Designing a minibinder against chromophore lyase CpcS/CpeS

Target, chromophore lyase CpcS/CpeS from Nostocales: MNIEEFFELSAGKWFAHRTYTDLISKTSEEGKSELIIKSLPIDHPGVIQVCQKYQFDPKQATCSAKLYWDDITKLNQKKTGSMIIVLIPSTESPLLGKFLHQIPESNVSLHLPGSYKIGEDEALTLYVRVGNTYLEERLWFASPNLRMRVSVAKNAGGVSYTSFTSEIRMSDVTTK

Starting design, a 75-residue minibinder: MSRARGEQYREIFLKANRLASRKHLKFADEHPGATIRIRFEAYQRGNQLVIILTLSSDKETVTHVWIFPLKRERR

Folding the sequences together gives this model.
């Protein structure tokens, strides 16, 4: 599975359950979200804007998606968001590349792109560094309808978070 | 995937994610200061969902396996 096929399979609506663990305080929290992933064409204005902010030529991108989430952990305290992501393959290998994400702060002068790797096990690993925070995220399809995600974050202050996420494809029942 | 199967998966993974979090916290307590690598996988085999958590440090690897039954889909 290449990165295009991975994101093609990711498209759709998902129910996500997460368990977060703070390794310093030794506590855990849980979250639930509905996630919608839509493929975007490379010439989409949002994709172009993301590429330009990272100083990449949009024609280098192989695929892009817009993610929408609705955090439903507490039904009376819903939180929503969205993000555009862009995947730019390495010229040396189709299994490696850069991962760009939408940057909300317009006054930030420079952002480093993340990177991705598709392993021999067909898992996608994302690597992102923001300041002193290092994020590593591994995503793997157990089946076309089940996606697993494990995330690890480390800060310079020694705080470490881990999350375990399952994403289960939501089906719409069609009535006649 | 049927709505009934989707509900079974949601219930199973709510439990599985909690179990994985608890095992990870215990492993971290037993390996203070270690970098922990995590692999978390799920496989359906017939009417069973097999969930595997692998936790690794530089010195040790531990594997946890949970098996959950799945009800047959109605036809």
């Amino acid at each position: 599975m290449n990165i295009e096929e991975f994101f093609e399979l990711s498209a759709g609506k998902w129910f996500a359950h997460r368990t977060y663990t703070d390794l310093i305080s030794k506590t855990s929290e849980e979250g639930k979200s509905e996630l919608i992933i839509k493929s975007l064409p490379i010439d989409h204005p949002g994709v172009i804007q993301v590429c330009q902010k990272y100083q990449f030529d949009p024609k280098q991108a192989t695929c892009s998606a817009k993610l929408y989430w609705d955090d439903i952990t507490k039904l009376n305290q819903k939180k929503t968001g969205s993000m555009i992501i862009v995947l730019i393959p390495s010229t040396e290998s189709p299994l490696l590349g850069k991962f760009l994400h939408q940057i909300p702060e317009s006054n930030v002068s420079l952002h480093l792109p993340g990177s991705y790797k598709i392993g021999e096990d067909e898992a996608l690993t994302l690597y992102v560094r923001v300041g002193n925070t290092y994020l590593e995220e591994r995503l793997w399809f157990a089946s076309p309808n089940l996606r697993m995600r494990v995330s690890v974050a480390k800060n310079a202050g020694g705080v470490s978070y881990t999350s375990f996420t399952s994403e289960i494809r939501m089906s719409d029942v069609t009535t006649k | 995937m049927s709505r009934a199967r989707g509900e079974q998966y949601r219930e199973i993974f709510l439990k599985a994610n909690r179990l994985a979090s608890r095992k990870h916290l215990k492993f971290a307590d037993e390996h203070p200061g270690a970098t922990i690598r995590i692999r978390f996988e799920a496989y359906q085999r017939g009417n069973q969902l097999v969930i595997i958590l692998t936790l690794s440090s530089d010195k040790e690897t531990v594997t946890h396996v949970w098996i959950f039954p799945l009800k047959r889909e109605r036809r």

The site lay mostly on the target's β-strands. Target residues W140, L146, M148, V150, F164 and I168 formed a hydrophobic surface, beside the more polar target residues H17, T19, T21, K26 and E30. The binder covered it with its first helix and parts of its first two strands, and its R18 and D29 formed salt bridges with target E30 and K26, respectively.

All structures and binding outcomes here were computed, not measured. Each variant was made from the working design, meaning the best one up to that point, and compared with it. Residues belong to the binder unless marked as the target's.

1. F40L and A42T changed the first strand, where F40 rested on target M148, V150 and F164, and A42 grazed target W140, A142 and M148. The predicted outcome was a far looser binder than the working design, and the variant was dropped. It had no reliable pose to inspect. Losing the ring or crowding position 42 with a branched side chain could have been responsible.

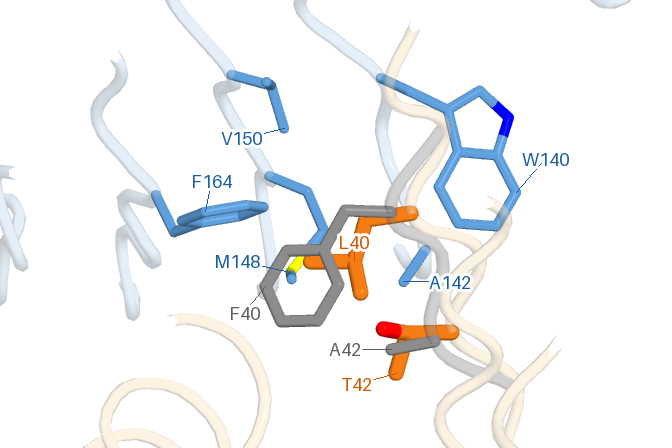
F40L and A42T are laid onto the earlier design's pose near target W140, M148 and F164, with old side chains gray, new ones orange and target residues blue. Only one of the repeated predictions is pictured each time, with dashes for its possible hydrogen bonds; the text follows the consensus of the predictions, so the two can differ.

2. F13Y added a hydroxyl to a helix residue that lay against target L146, M148 and S166. In models of the complex, this variant bound far less favorably than the working design and was rejected. It could not be placed with confidence. There may have been no room for anything larger than phenylalanine, or no partner for a buried hydroxyl.

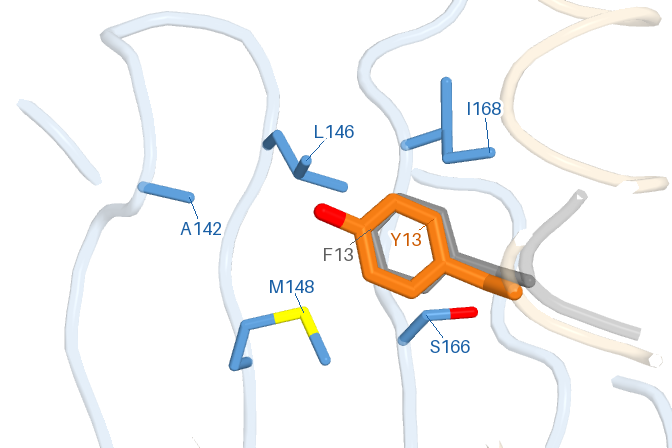
F13Y is shown with target L146, M148, S166 and I168.

3. F13W enlarged the same residue, while L53Y replaced a second-strand leucine that touched target F164. Predicted binding was greatly diminished, and neither mutation was kept. No dependable pose emerged. Crowding at position 13 would fit both this result and the previous one, although L53Y may have contributed.

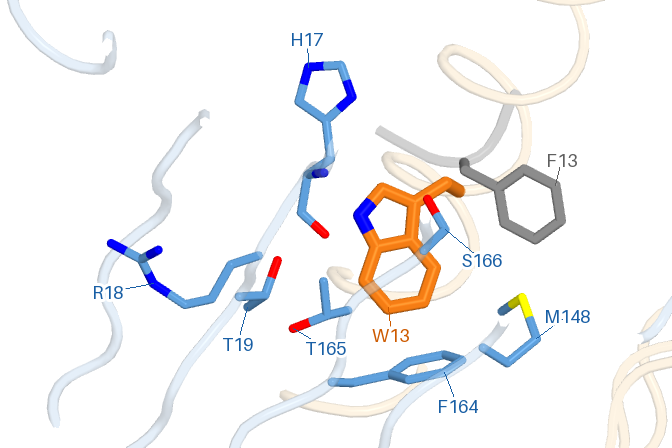
F13W is shown with target H17, M148, F164 and S166.

4. H24N and I38A shortened two side chains. H24 had contacted target L23, T162 and F164, with a hydrogen bond to that threonine, and I38 had touched target V150 and F164. The pair was predicted to weaken the interaction and was set aside. The pose was uncertain, but reduced cover around target F164 is a plausible cause.

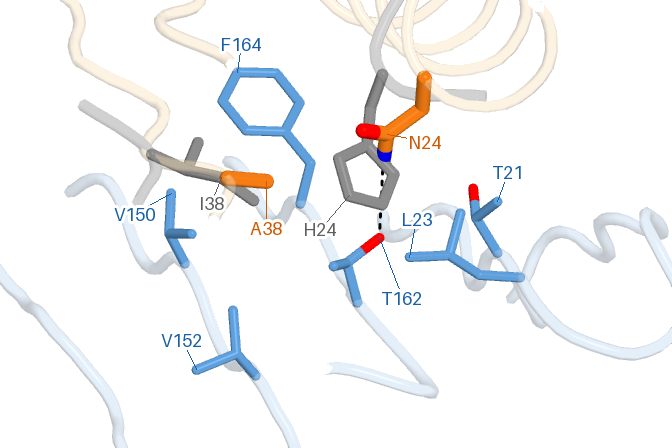
H24N and I38A are shown with target L23, V150, T162 and F164.

5. L14Q put a polar amide where a helix leucine had leaned on target H17. With it in place, the target was predicted to be engaged far better, and this variant became the working design. Q14 still touched target H17, while S21 exchanged its hydrogen bonds to target T21 and S28 for one to target T19. Leucine may have suited this polar neighborhood poorly, but the contacts do not explain so large a gain.

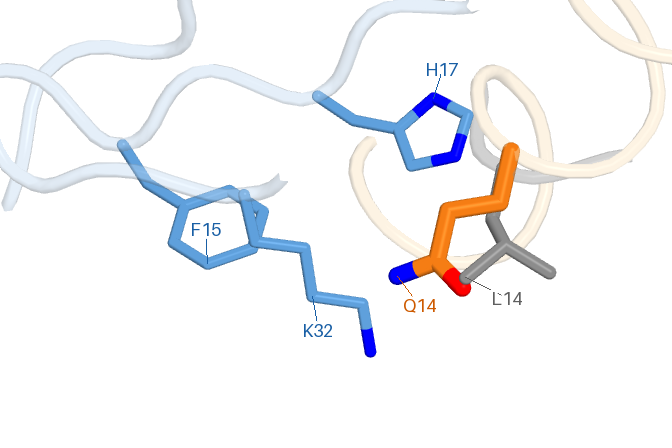
L14Q is shown with target F15, H17 and K32.

6. M1S shortened the first residue, which had rested on target N145. Predicted affinity was compromised, so methionine stayed. S1 made no lasting contact with the target, suggesting that the longer side chain helped hold this end of the binder against the target's loop.

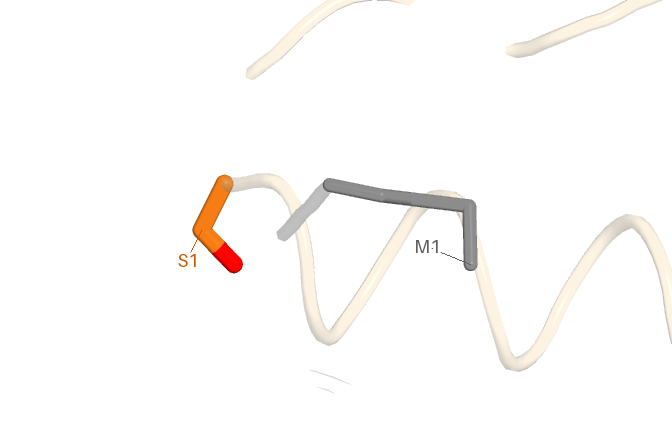
M1S is shown with the old binder laid onto the new pose and no target residue near enough to draw.

7. N17L and A42L introduced two leucines. N17 had hydrogen-bonded to target S166 and to both the backbone and side chain of target H17, and also touched target F164. A42 had contacted target M148. The binder was computed to be much looser than the working design and was discarded. No trustworthy pose was found. Leucine's side chain cannot make asparagine's hydrogen bonds, and extra bulk at position 42 was again suspect, but the effects could not be separated.

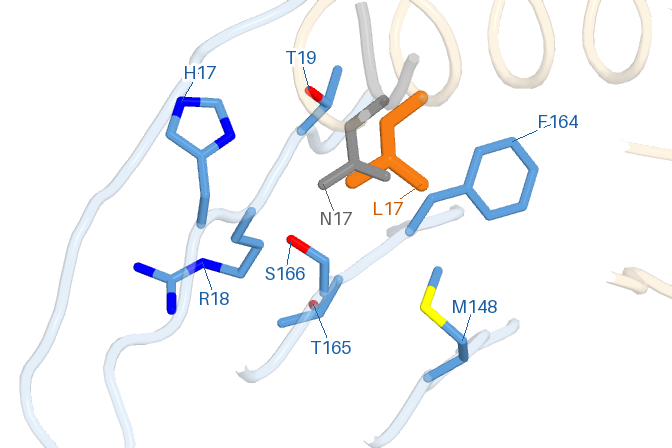
N17L is shown with target H17, T19, F164 and S166.

8. G6R and F13G redistributed bulk along the helix. G6 had only brushed target I168, whereas F13 sat against target L146, M148 and S166. The modelled variant bound more favorably, and both mutations were carried forward. R6 lay against target I168, and G13 just reached target S166. Y9 gained a hydrogen bond to target S143 and contacts with target N145 and L146, although a few interactions elsewhere were lost. The ring was thus dispensable alongside R6, perhaps because the helix could settle differently.

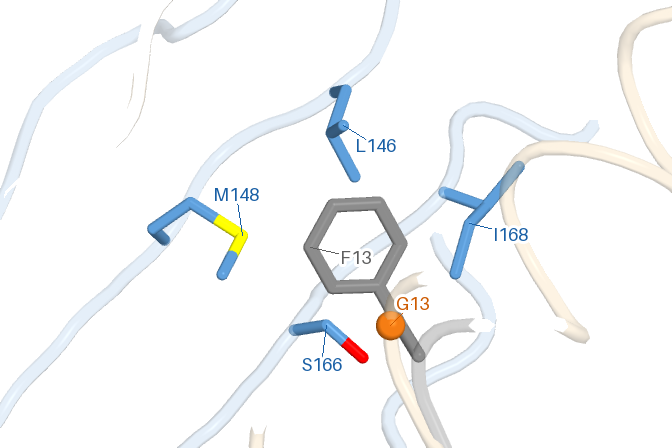
F13G is shown with target L146, M148, S166 and I168.

9. A20L and L49M altered residues that touched target F164 and L146, respectively. Predicted binding was diminished, and the working design stood. Both contacts survived, and M49 also reached target A142. Hydrogen bonds appeared at R6 and S21, but N17 lost its bond to target S166, and I38 lost contact with target F164. The larger residue at position 20 may have disturbed its neighbors, though it was not tested alone.

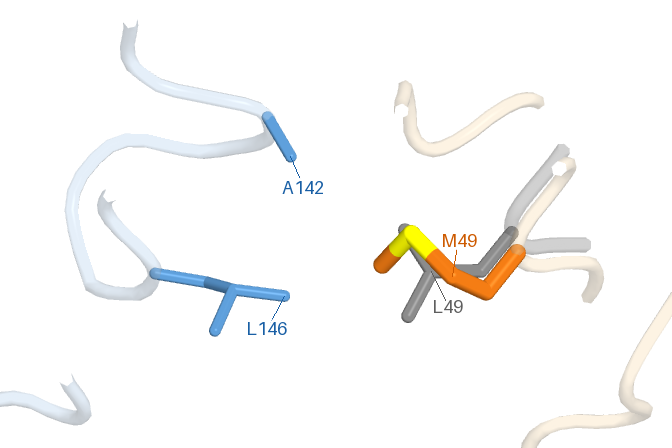
L49M is shown with target A142 and L146.

10. Q14A, H24V and I51F came together. Q14 had touched target H17, H24 had touched target L23 and T162, and I51 had no consistent target contact. The combination was predicted to strengthen the interaction and became the working design. A14 still met target H17, V24 contacted target L23 and F164, and F51 reached target M148, which F40 no longer touched. Better hydrophobic fit is a reasonable inference, with no single mutation taking the credit. Since alanine served at position 14, the earlier gain there may have come from removing leucine.

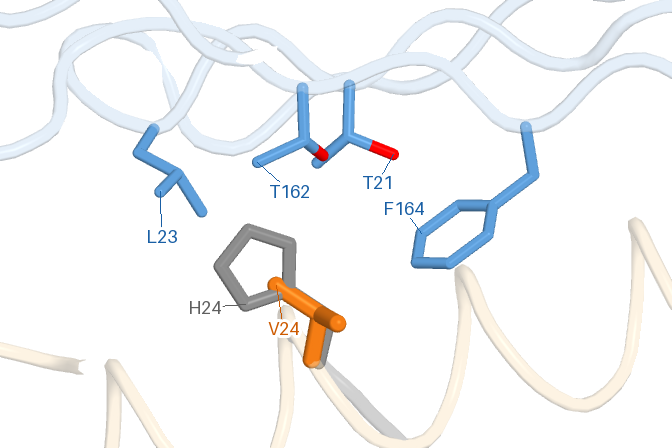
H24V is shown with target T21, L23, T162 and F164.

11. R6Y, V24T and I38L changed both ends of the interface. R6 had touched target I168 and hydrogen-bonded to target S171, V24 had met target L23 and F164, and I38 had skimmed target V152, T162 and F164. With these in place, the target was expected to be engaged about as well as before, and they were not adopted. Y6 spread over target I168, M170 and V173 without the hydrogen bond. T24 lost contact with target F164 while L38 settled against it, so gains and losses may have cancelled.

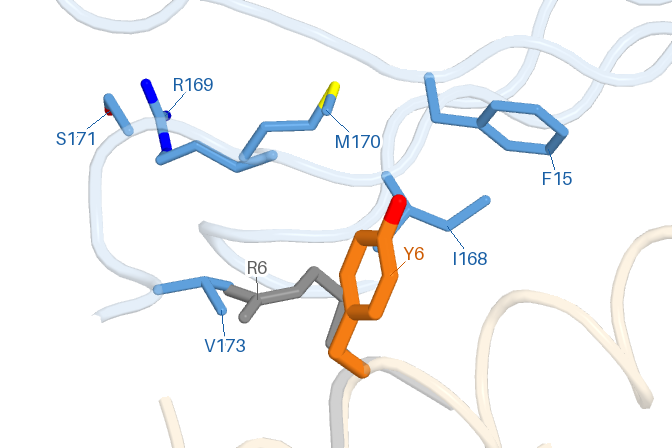
R6Y is shown with target I168, M170, S171 and V173.

12. M1S, R10M and I38W were combined. M1 had contacted target N145 and R169, R10 had lain on target F15 and I168, and I38 had made only glancing contacts. Predicted affinity was essentially unaltered, and the working design stayed. This time S1 touched target N145, and M10 kept arginine's partners, suggesting that position 10 mainly supplied nonpolar contact. W38 reached target L23, V152, V159, T162 and F164, while L53 lost target F164. The wider contact brought no net gain, though it may have offset a cost from M1S.

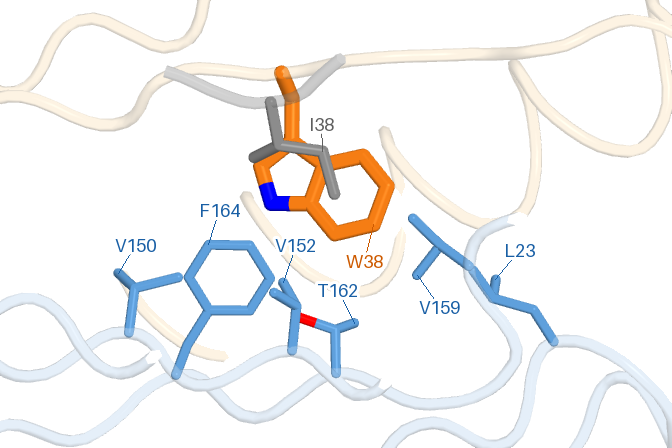
I38W is shown with target L23, V152, V159, T162 and F164.

13. A14S and F40Q introduced polar side chains. A14 had touched target H17, while F40 had lain against target W140, V150 and F164 and made a backbone hydrogen bond to target R138. The binder was predicted to be on par with the working design and was not retained. Both new residues kept those contacts, and I38 gained target T162 and F164. Position 40 apparently did not need an aromatic ring in this setting.

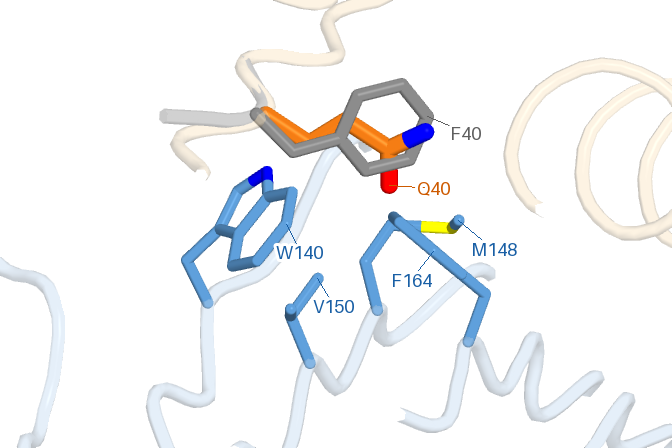
F40Q is shown with target W140, M148, V150 and F164.

14. S21T, F40Y and Y43F each added or removed one small group. S21 had hydrogen-bonded to target T19, F40 had the contacts just described, and Y43 had grazed target A142. In the modelled complex, the variant bound about as favorably as the working design, which was kept. All three positions retained their interactions, probably because threonine still offered a hydroxyl, tyrosine still offered a ring, and position 43 contributed little.

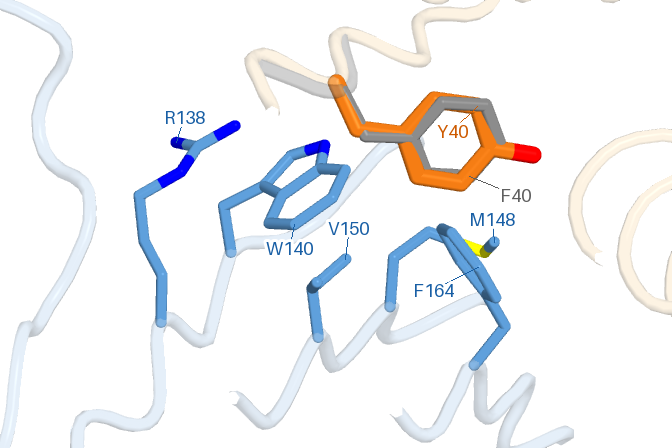
F40Y is shown with target R138, W140, V150 and F164.

15. Y43K placed a positive charge where tyrosine had lightly touched target A142. Predicted binding was roughly preserved, and the mutation was not carried forward. K43 made the same marginal contact, while R6 gained target M170 and F51 lost target M148. Side chains alternate faces along a strand, so this one probably pointed mostly away from the interface.

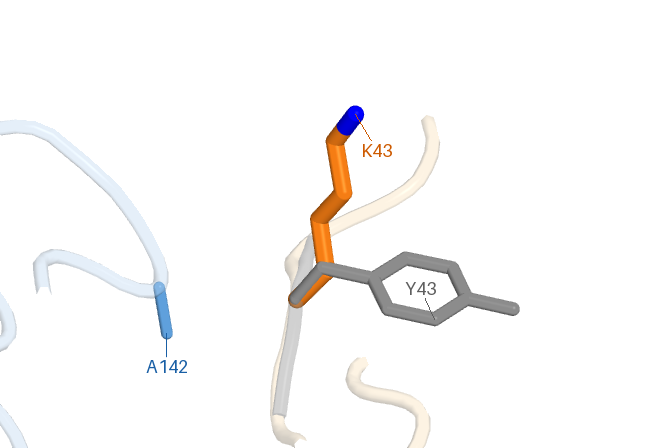
Y43K is shown with target A142.

16. Y9V, F40T and A42Y altered the helix and first strand. Y9 had hydrogen-bonded to target S143 and touched target N145, L146 and I168. F40 had its same partners, and A42 had rested on target W140 with a backbone hydrogen bond to it. The set was predicted to weaken the interaction greatly and was rejected. V9 kept only target L146 and I168, T40 retained phenylalanine's contacts, and Y42 added target L146 and M148. Nearby, Q44 lost its backbone pairing with target A142. Bulk at position 42 may have pried the strand away, although losing Y9 could also explain the decline.

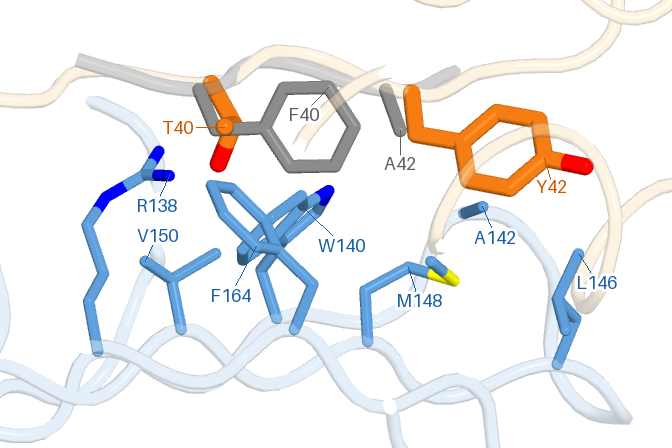
F40T and A42Y are shown with target W140, A142, L146, M148 and F164.

The best design overall was variant 10, which carried G6R, F13G, L14A, H24V and I51F relative to the start. It was predicted to bind far better than the starting design, with a confidently modelled interface.

Final design: MSRARREQYREIGAKANRLASRKVLKFADEHPGATIRIRFEAYQRGNQLVFILTLSSDKETVTHVWIFPLKRERR

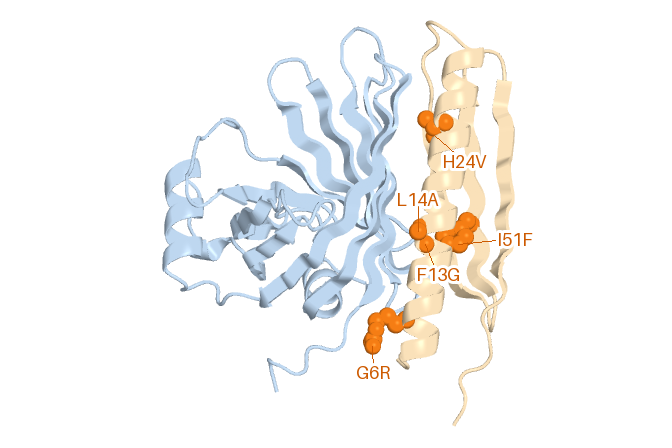
The whole final complex is shown with the target pale blue, the binder pale orange and the side chains that differ from the start as orange spheres.

The predictions favored a binder that combined hydrophobic cover with well-placed polar groups. Nonpolar A20, V24 and L53 surrounded target F164, L49 and F51 covered target L146 and M148, and long side chains at positions 6 and 10 lay on target I168. M1 reached target N145. The hydroxyls of Y9 and S21 bonded to target S143 and T19, the amide of N17 bonded to target H17 and S166, and R18 and D29 paired with opposite charges. Positions 40, 42 and 44 secured the first strand through backbone hydrogen bonds.

The predictions also favored a small or polar residue over leucine at position 14, and glycine at 13 together with arginine at 6. Position 43 was permissive, 38 accepted larger hydrophobic residues, and 40 accepted glutamine or tyrosine. The clearest thing to avoid was a side chain larger than phenylalanine at 13. Every variant that enlarged A42 was also predicted to bind far worse, though each carried other mutations. The same caveat applies to the poor predictions after replacing Y9 or N17, enlarging A20, or trimming I38 to alanine.